Shaping a nanobody against a Bet v I/Major latex protein domain

A surface that mixes nonpolar side chains with acidic and basic ones poses a chemical problem: a binder has to cover the greasy parts without stranding a charge away from water or a partner. The site considered here is such a surface, on a Bet v I/Major latex protein domain-containing protein from fabids. Every structure and binding outcome below is computed rather than measured.

Target sequence: MAALTFTEEFTSTVEAKRLFTAMILEGDSLLPRLLPQVVKSIETIEGNGGPGTVKKLTFAEGQHVKHRIDALDKDNLTHSYTAIDGVILLDKFESIAYDIKFEATPGGGCKGTFVSKYFPKPDAEIKEEEIKEGKEKAAALYKVVEDYLVANPQACA

Starting nanobody: EVQLVESGGGVVQPGGSLRLSCAASGFTSNDPIMYWYRQAAGIERELIASINSKDFTIYVDSVKGRFTISRDNSENTMYLQMNSLRAEDTGLYYCAALNIKFTGSSRPRRYWGQGTLVTVSS

Here is the predicted structure of the unmutated complex.
Amino acid sequence: MAALTFTEEFTSTVEAKRLFTAMILEGDSLLPRLLPQVVKSIETIEGNGGPGTVKKLTFAEGQHVKHRIDALDKDNLTHSYTAIDGVILLDKFESIAYDIKFEATPGGGCKGTFVSKYFPKPDAEIKEEEIKEGKEKAAALYKVVEDYLVANPQACA
Amino acid sequence: EVQLVESGGGVVQPGGSLRLSCAASGFTSNDPIMYWYRQAAGIERELIASINSKDFTIYVDSVKGRFTISRDNSENTMYLQMNSLRAEDTGLYYCAALNIKFTGSSRPRRYWGQGTLVTVSS
């Protein structure tokens, strides 16, 4: 089955560097603090933060996802990573690759672009609704982080 | 069906205090993130405080030191203690809740109450 590619965009009043810092650079510590009922921990299990680093996200219910860092560019505010194991693959995908870019907008805000590429297993029956549910959950996490940054103008400055 | 019901609004003089309550019902799992928003006339709702399941609190600068958010899990109730009230605190105060689960088939939802009016006037 061919790979499935999706593009999501969002806008925010929060400055692009602050969003990138909170979501990407400091997410390992911030997400479990802001959302302990969802994210129990994010741990580096291989590597030191550069490309090839593997992180294990453990959810409050005990299940996990493993992400491999593929690229990180602090100056251009881009990040690429791949989900290589765990519940997000739904036993239907070999992997899901993500490319993320944040851009400054006029007036001080941010535009974010998220490209995801789903690589199905040979026999997978894929319901588009399952992919939509996952994307909605991810968007809700970003909104919680955005609310934190709006309320705390000095955070991740 | 999830319901959030605010109470405790009223008229108060500048420098006064009010305590708002938000009674939550209909949640089958426990521990949404709870929020207080306010809406002044002609302005969109703005977040003013939140509290998560581990009692981590967030306040916007305009209310820090004057407002305190808290929750009583045994009563499924969230509170906003408002002290040193100012005219600019006048508005409709809304309780909101966000529930997210990453396992299972579910969609994240933000629930809203109907609001309680706070008027700060001489």

Residues are numbered sequentially along each chain, not by an antibody scheme. In the starting model, the binder's CDR2 meets target R33, L34, P36 and Y148. Its CDR3 reaches target V38 and F59 and runs along the helix bearing target E133, E136 and K137. Each variant is compared with the baseline, the best design so far, which is initially this nanobody.

I100K makes predicted binding much weaker. In CDR3, I100 rests against target V38 and A140, both nonpolar. The lysine variant yields no reliable pose, so its contacts are unknown, but the cost of burying a charge among those side chains is a likely cause. The baseline keeps I100.

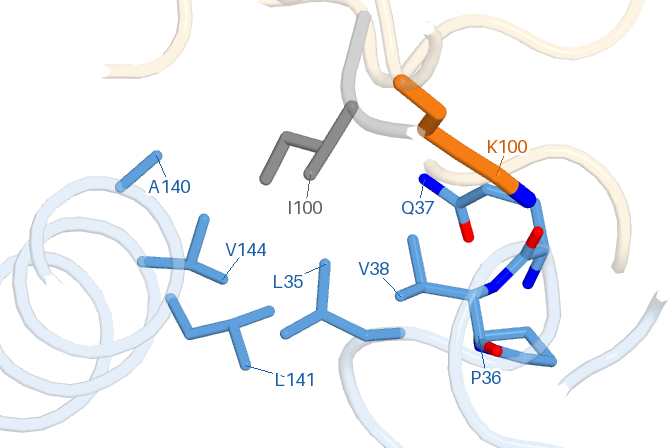
I100K is laid onto the earlier design's pose near target V38, A140 and L141, with the old side chain gray, the new one orange and target residues blue. Dashes in these pictures mark polar contacts in a single prediction; a bond that most other predictions lack is treated as absent in the text.

Under I58L, F102H and P108N, the interface is predicted to become weaker. In CDR2, L58 meets target Y148 as isoleucine does. In CDR3, the more polar H102 keeps target F59 and reaches V87 but gives up V38, K137 and L141, while N108 keeps target K137 and loses E136 and A140. Hydrogen bonds from binder K101 and S105 also disappear. A less well seated CDR3 may explain the loss, and the set is dropped.

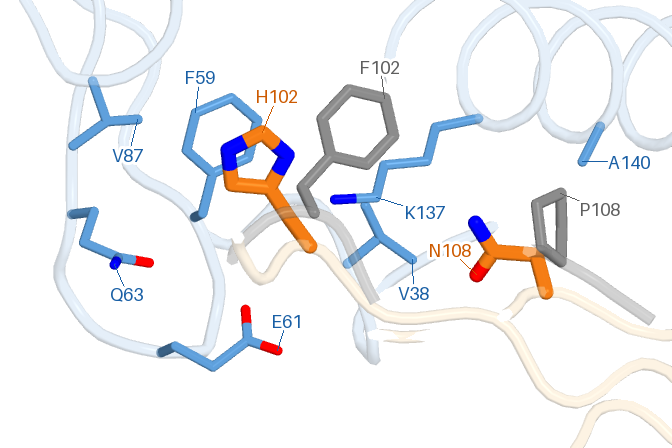
F102H and P108N are shown with target V38, F59, V87, K137 and A140.

The binder with T103V is a stronger predicted hit than the baseline. This CDR3 substitution swaps a hydroxyl for a methyl group with little change in shape. V103 retains threonine's contacts with target E61 and Q63 and adds F59, while neighboring binder F102 gains a backbone hydrogen bond to target K137. A fully nonpolar side chain probably suits the aromatic ring better. This variant becomes the baseline.

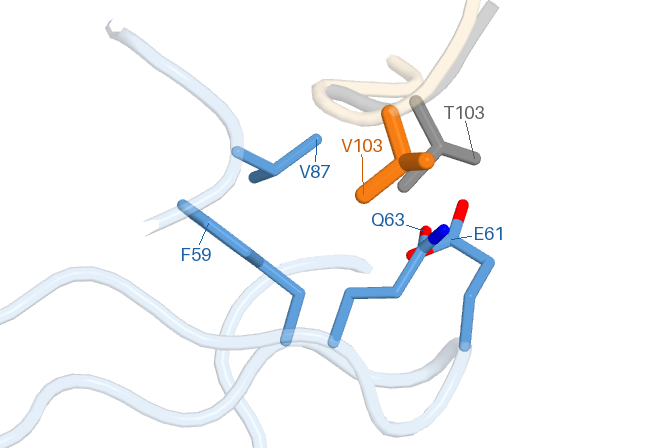
T103V is shown with target F59, E61, Q63 and V87.

The computed effect of S53P, I100L and F102L on binding is favorable. In CDR2, P53 settles against target Q37, which serine only grazes. L100 keeps target V38 and A140 and extends to K137 and L141. L102 gives up target L141, and both it and binder K101 lose their backbone hydrogen bonds to target K137. Leucine branches farther from the backbone than isoleucine, which may fill the space at position 100 better, though no substitution is isolated here. All three are carried forward.

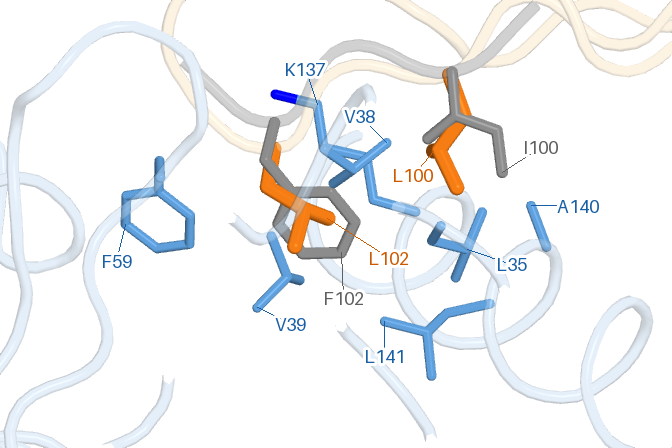
F102L and I100L are shown with target V38, F59, K137, A140 and L141.

The predicted outcome of N30D, I58A and Y59T for engagement of the target is a loss. In CDR1, N30 hydrogen-bonds to the backbone of target Q37, whereas D30 holds no lasting contact. Shortening I58 to alanine removes its packing against target Y148, and binder position 59 stays marginal. These losses plausibly outweigh a new contact between binder D61 and target P153. The baseline stands.

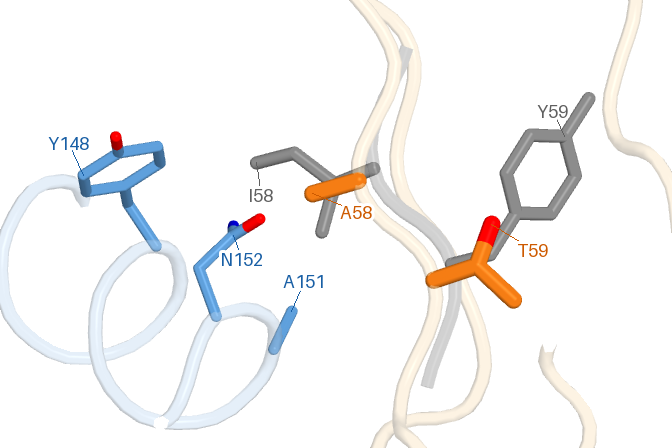
I58A and Y59T are shown with target Y148, A151 and N152.

N30R, K54R and S106I make modelled binding weaker. R30 also forfeits the hydrogen bond to target Q37. In CDR2, R54 lies against target P36 much as lysine does. In CDR3, I106 finds little to cover, and R107 loses its packing against target E136. Both replacements of N30 remove the same bond, which suggests that the amide is useful, although neither comes alone. None of these substitutions is kept.

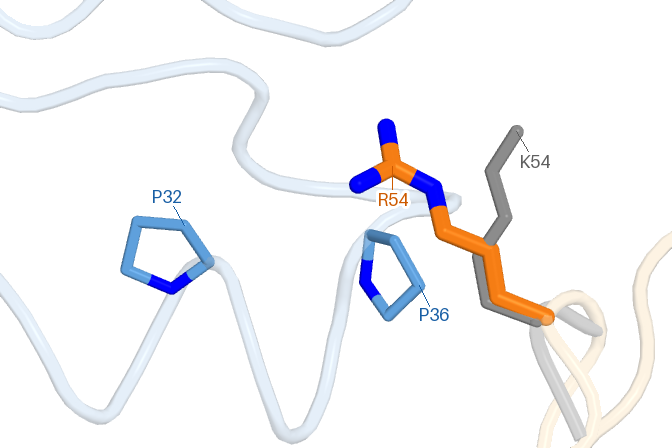
K54R is shown with target P32 and P36.

Under I33F, N52D and R110W, the interface is expected to become far weaker. In CDR2, N52 hydrogen-bonds to the backbone of target R33 and L34. Aspartate lacks the amide's donor group, and those bonds vanish. In CDR1, the bulkier F33 trades target V144 for Q37 and V38, while position 110 in CDR3 remains peripheral. Binder F56 also slips off target L34 and Y148, suggesting a displaced CDR2 that a new hydrogen bond from binder Y37 to target D147 cannot offset. The variant is set aside.

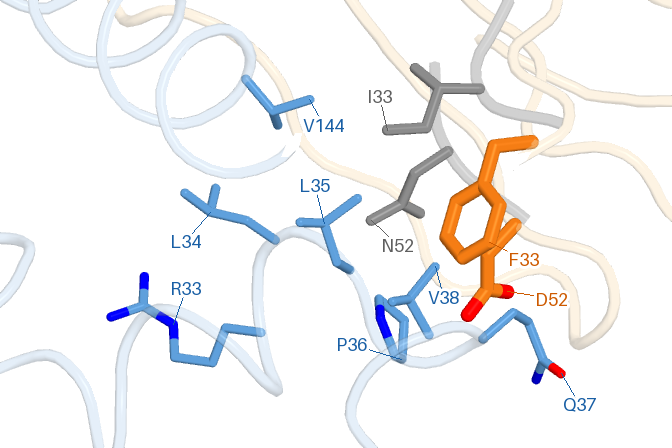
I33F and N52D are shown with target R33, L34, P36, Q37, V38 and V144.

The binder with P53E, L100I and L102F is a weaker predicted hit than the baseline. Positions 100 and 102 return to their starting residues, so I100 lets go of target K137 and L141, while F102 regains the latter. E53 and I100 form hydrogen bonds with target Q37, and the backbone bonds to target K137 return. Added hydrogen bonds need not help, since they replace bonds to water. Either the leucine pair fits better or position 53 prefers proline, or both, and the baseline retains all three.

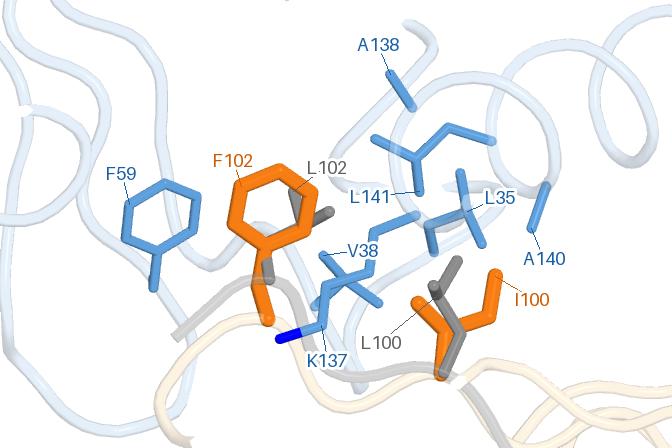
L102F and L100I are shown with target V38, F59, K137, A140 and L141.

The computed effect of F56Y, L100F and K101L on binding is strongly detrimental. In CDR2, Y56 keeps target L34 and adds R33 but leaves Y148. F100, despite its size, loses leucine's contacts with target K137 and L141, and binder S105 loses its hydrogen bond to target E133. L101 gains packing against target E61 and a backbone bond to K137, apparently too little to repay a poorer fit elsewhere. The baseline is unchanged.

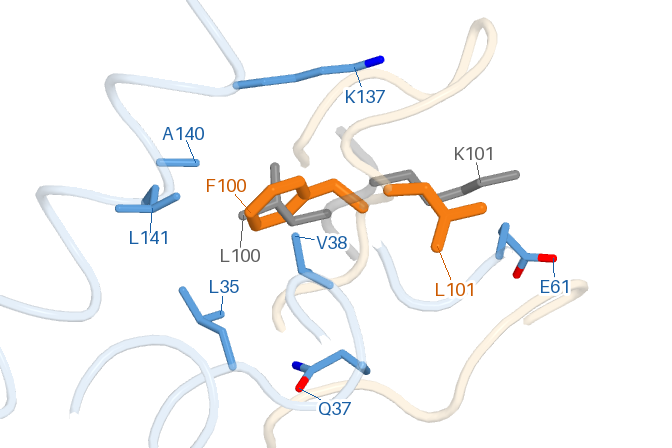
L100F and K101L are shown with target V38, E61, K137, A140 and L141.

For engagement of the target, V103Q brings a large predicted loss. Glutamine touches target F59, E61 and Q63 just as valine does, and binder L102 even gains a backbone hydrogen bond to target K137, so the contacts do not explain the result. A flexible polar amide may be costly to confine beside the aromatic ring. V103 stays.

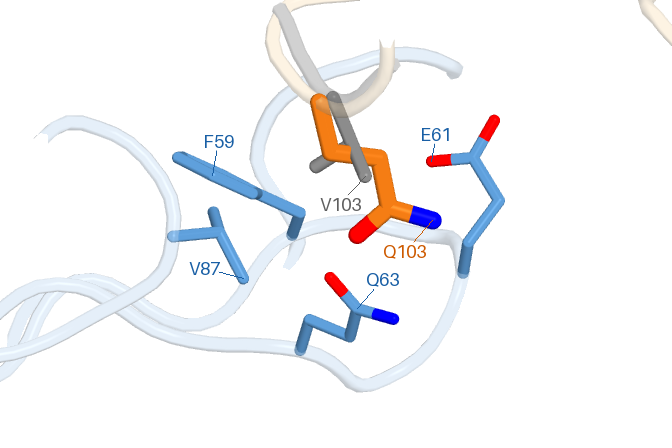
V103Q is shown with target F59, E61, Q63 and V87.

D31A, Y59N and L100F make predicted binding weaker. Binder positions 31 in CDR1 and 59 in CDR2 only skim the target before and after. F100 holds target V38, K137 and A140 but again misses L141, and new contacts from binder I58 and K101 do not rescue the variant. The rigid ring is a reasonable suspect, though the other substitutions could affect the nanobody's own loops. The set is discarded.

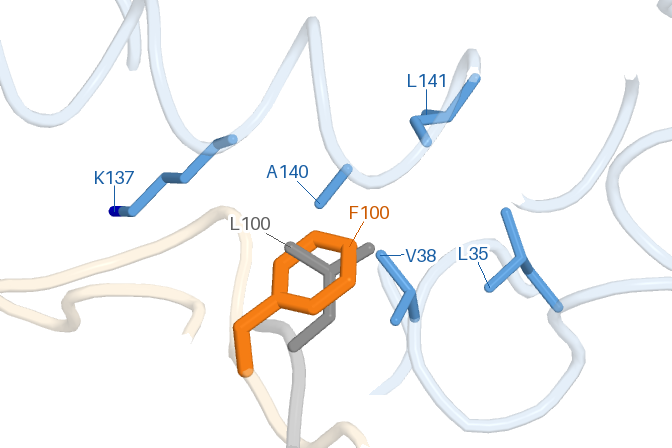
L100F is shown with target L35, V38, K137, A140 and L141.

Under V103M, the modelled interface becomes weaker. Methionine keeps target F59 and reaches V87, but leaves E61 and Q63. Valine now outranks threonine, glutamine and methionine in single substitutions, which suggests that this position favors a side chain both compact and nonpolar. It remains in the baseline.

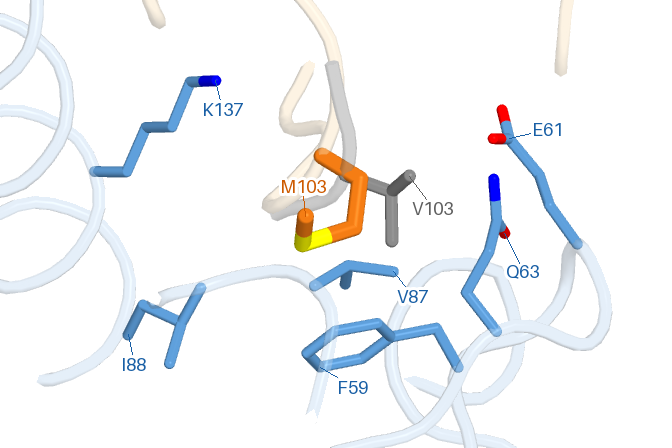
V103M is shown with target F59, E61, Q63 and V87.

The binder with S106K, R107Y and P108H is predicted to be a far weaker hit than the baseline. In CDR3, R107 lies along target E133 and forms a salt bridge with E136, whereas Y107 makes no persistent contact. H108 hydrogen-bonds to target E136 but loses A140, and K106 hardly engages. Binder G104 and S105 lose their existing hydrogen bonds, although S105 finds a new one to target K137. Losing both the ion pair and proline's rigidity probably unsettles the loop, and the variant is not kept.

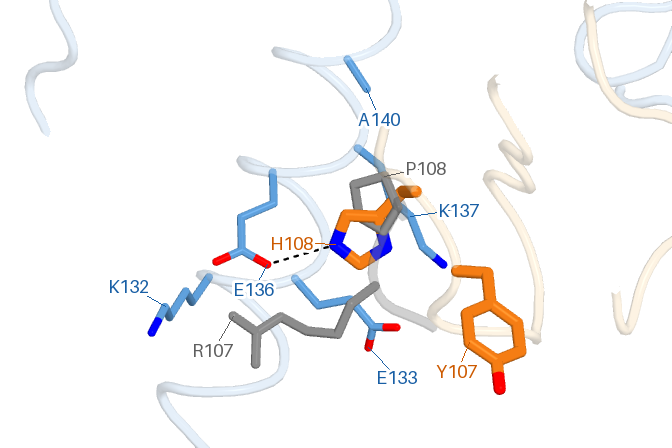
P108H and R107Y are shown with target K132, E133, E136, K137 and A140.

The predicted effect of P32V, K54S and S105R on binding is favorable. In CDR3, S105 offers a hydrogen bond to target E133, while the longer, positively charged R105 lies against target E130 and E133 and forms salt bridges with them. Binder position 32 in CDR1 stays at the fringe, and S54 largely releases target P36. Charge pairing is the likeliest source of the gain, though it is not tested alone. All three substitutions enter the baseline.

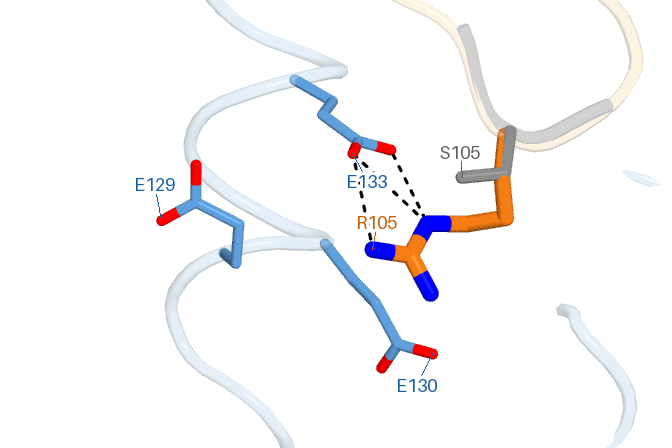
S105R is shown with target E129, E130 and E133.

The computed outcome of S54K, L100F and K101I for engagement of the target is a large loss. K54 recovers target P36, and I101, like lysine, makes only glancing contact. This time F100 keeps target L141 and adds L35, but loses K137. Farther away, binder N52 loses its hydrogen bond to target L34, and binder R105 its salt bridge with target E130. The larger ring may shift the binder enough to strain these distant contacts. The baseline holds.

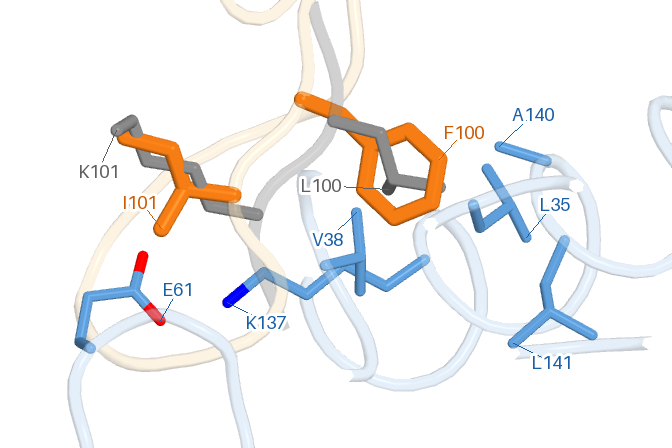
L100F and K101I are shown with target L35, V38, E61, K137, A140 and L141.

The best design in the series carries P32V, S53P, K54S, I100L, F102L, T103V and S105R. Its predicted binding is far better than that of the start, and its interface is modelled with confidence.

Final nanobody: EVQLVESGGGVVQPGGSLRLSCAASGFTSNDVIMYWYRQAAGIERELIASINPSDFTIYVDSVKGRFTISRDNSENTMYLQMNSLRAEDTGLYYCAALNLKLVGRSRPRRYWGQGTLVTVSS

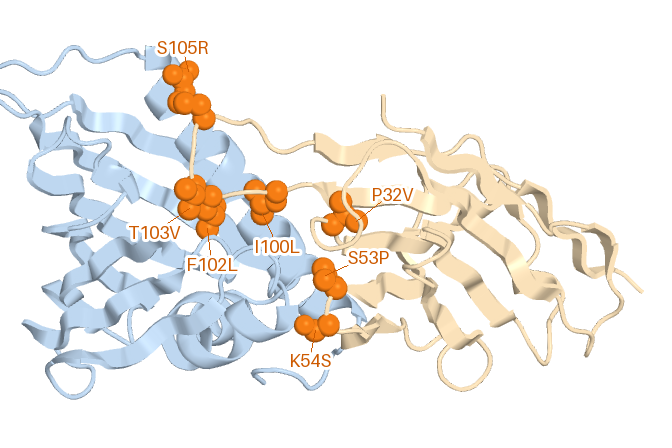
The whole final complex is shown with the target pale blue, the binder pale orange and the side chains that differ from the start as orange spheres.

Against this target, the predictions favor a CDR3 with aliphatic side chains of moderate size at its center: leucines at 100 and 102, which between them cover target V38, F59, K137, A140 and L141, and valine at 103 beside target F59. The valine has the most direct support, since the leucines arrive as part of a group. Along the acidic stretch of helix, the favored design pairs binder R105 with target E130 and E133, and binder R107 with target E129 and E136, with binder P108 resting on the same helix. In CDR2 it keeps asparagine at 52 for the backbone of target R33 and L34, proline at 53 against target Q37, and nonpolar residues at 56 and 58 against target Y148. In CDR1, I33 covers target V144.

The predictions disfavor lysine at binder position 100 and polar or long side chains at 103. With less certainty, because the substitutions come in groups, they also disfavor phenylalanine at 100, histidine at 102, and replacing binder N30, N52, R107 or P108. Overall they favor a close nonpolar fit over extra bulk, with positive charge placed where the target's glutamates can pair with it.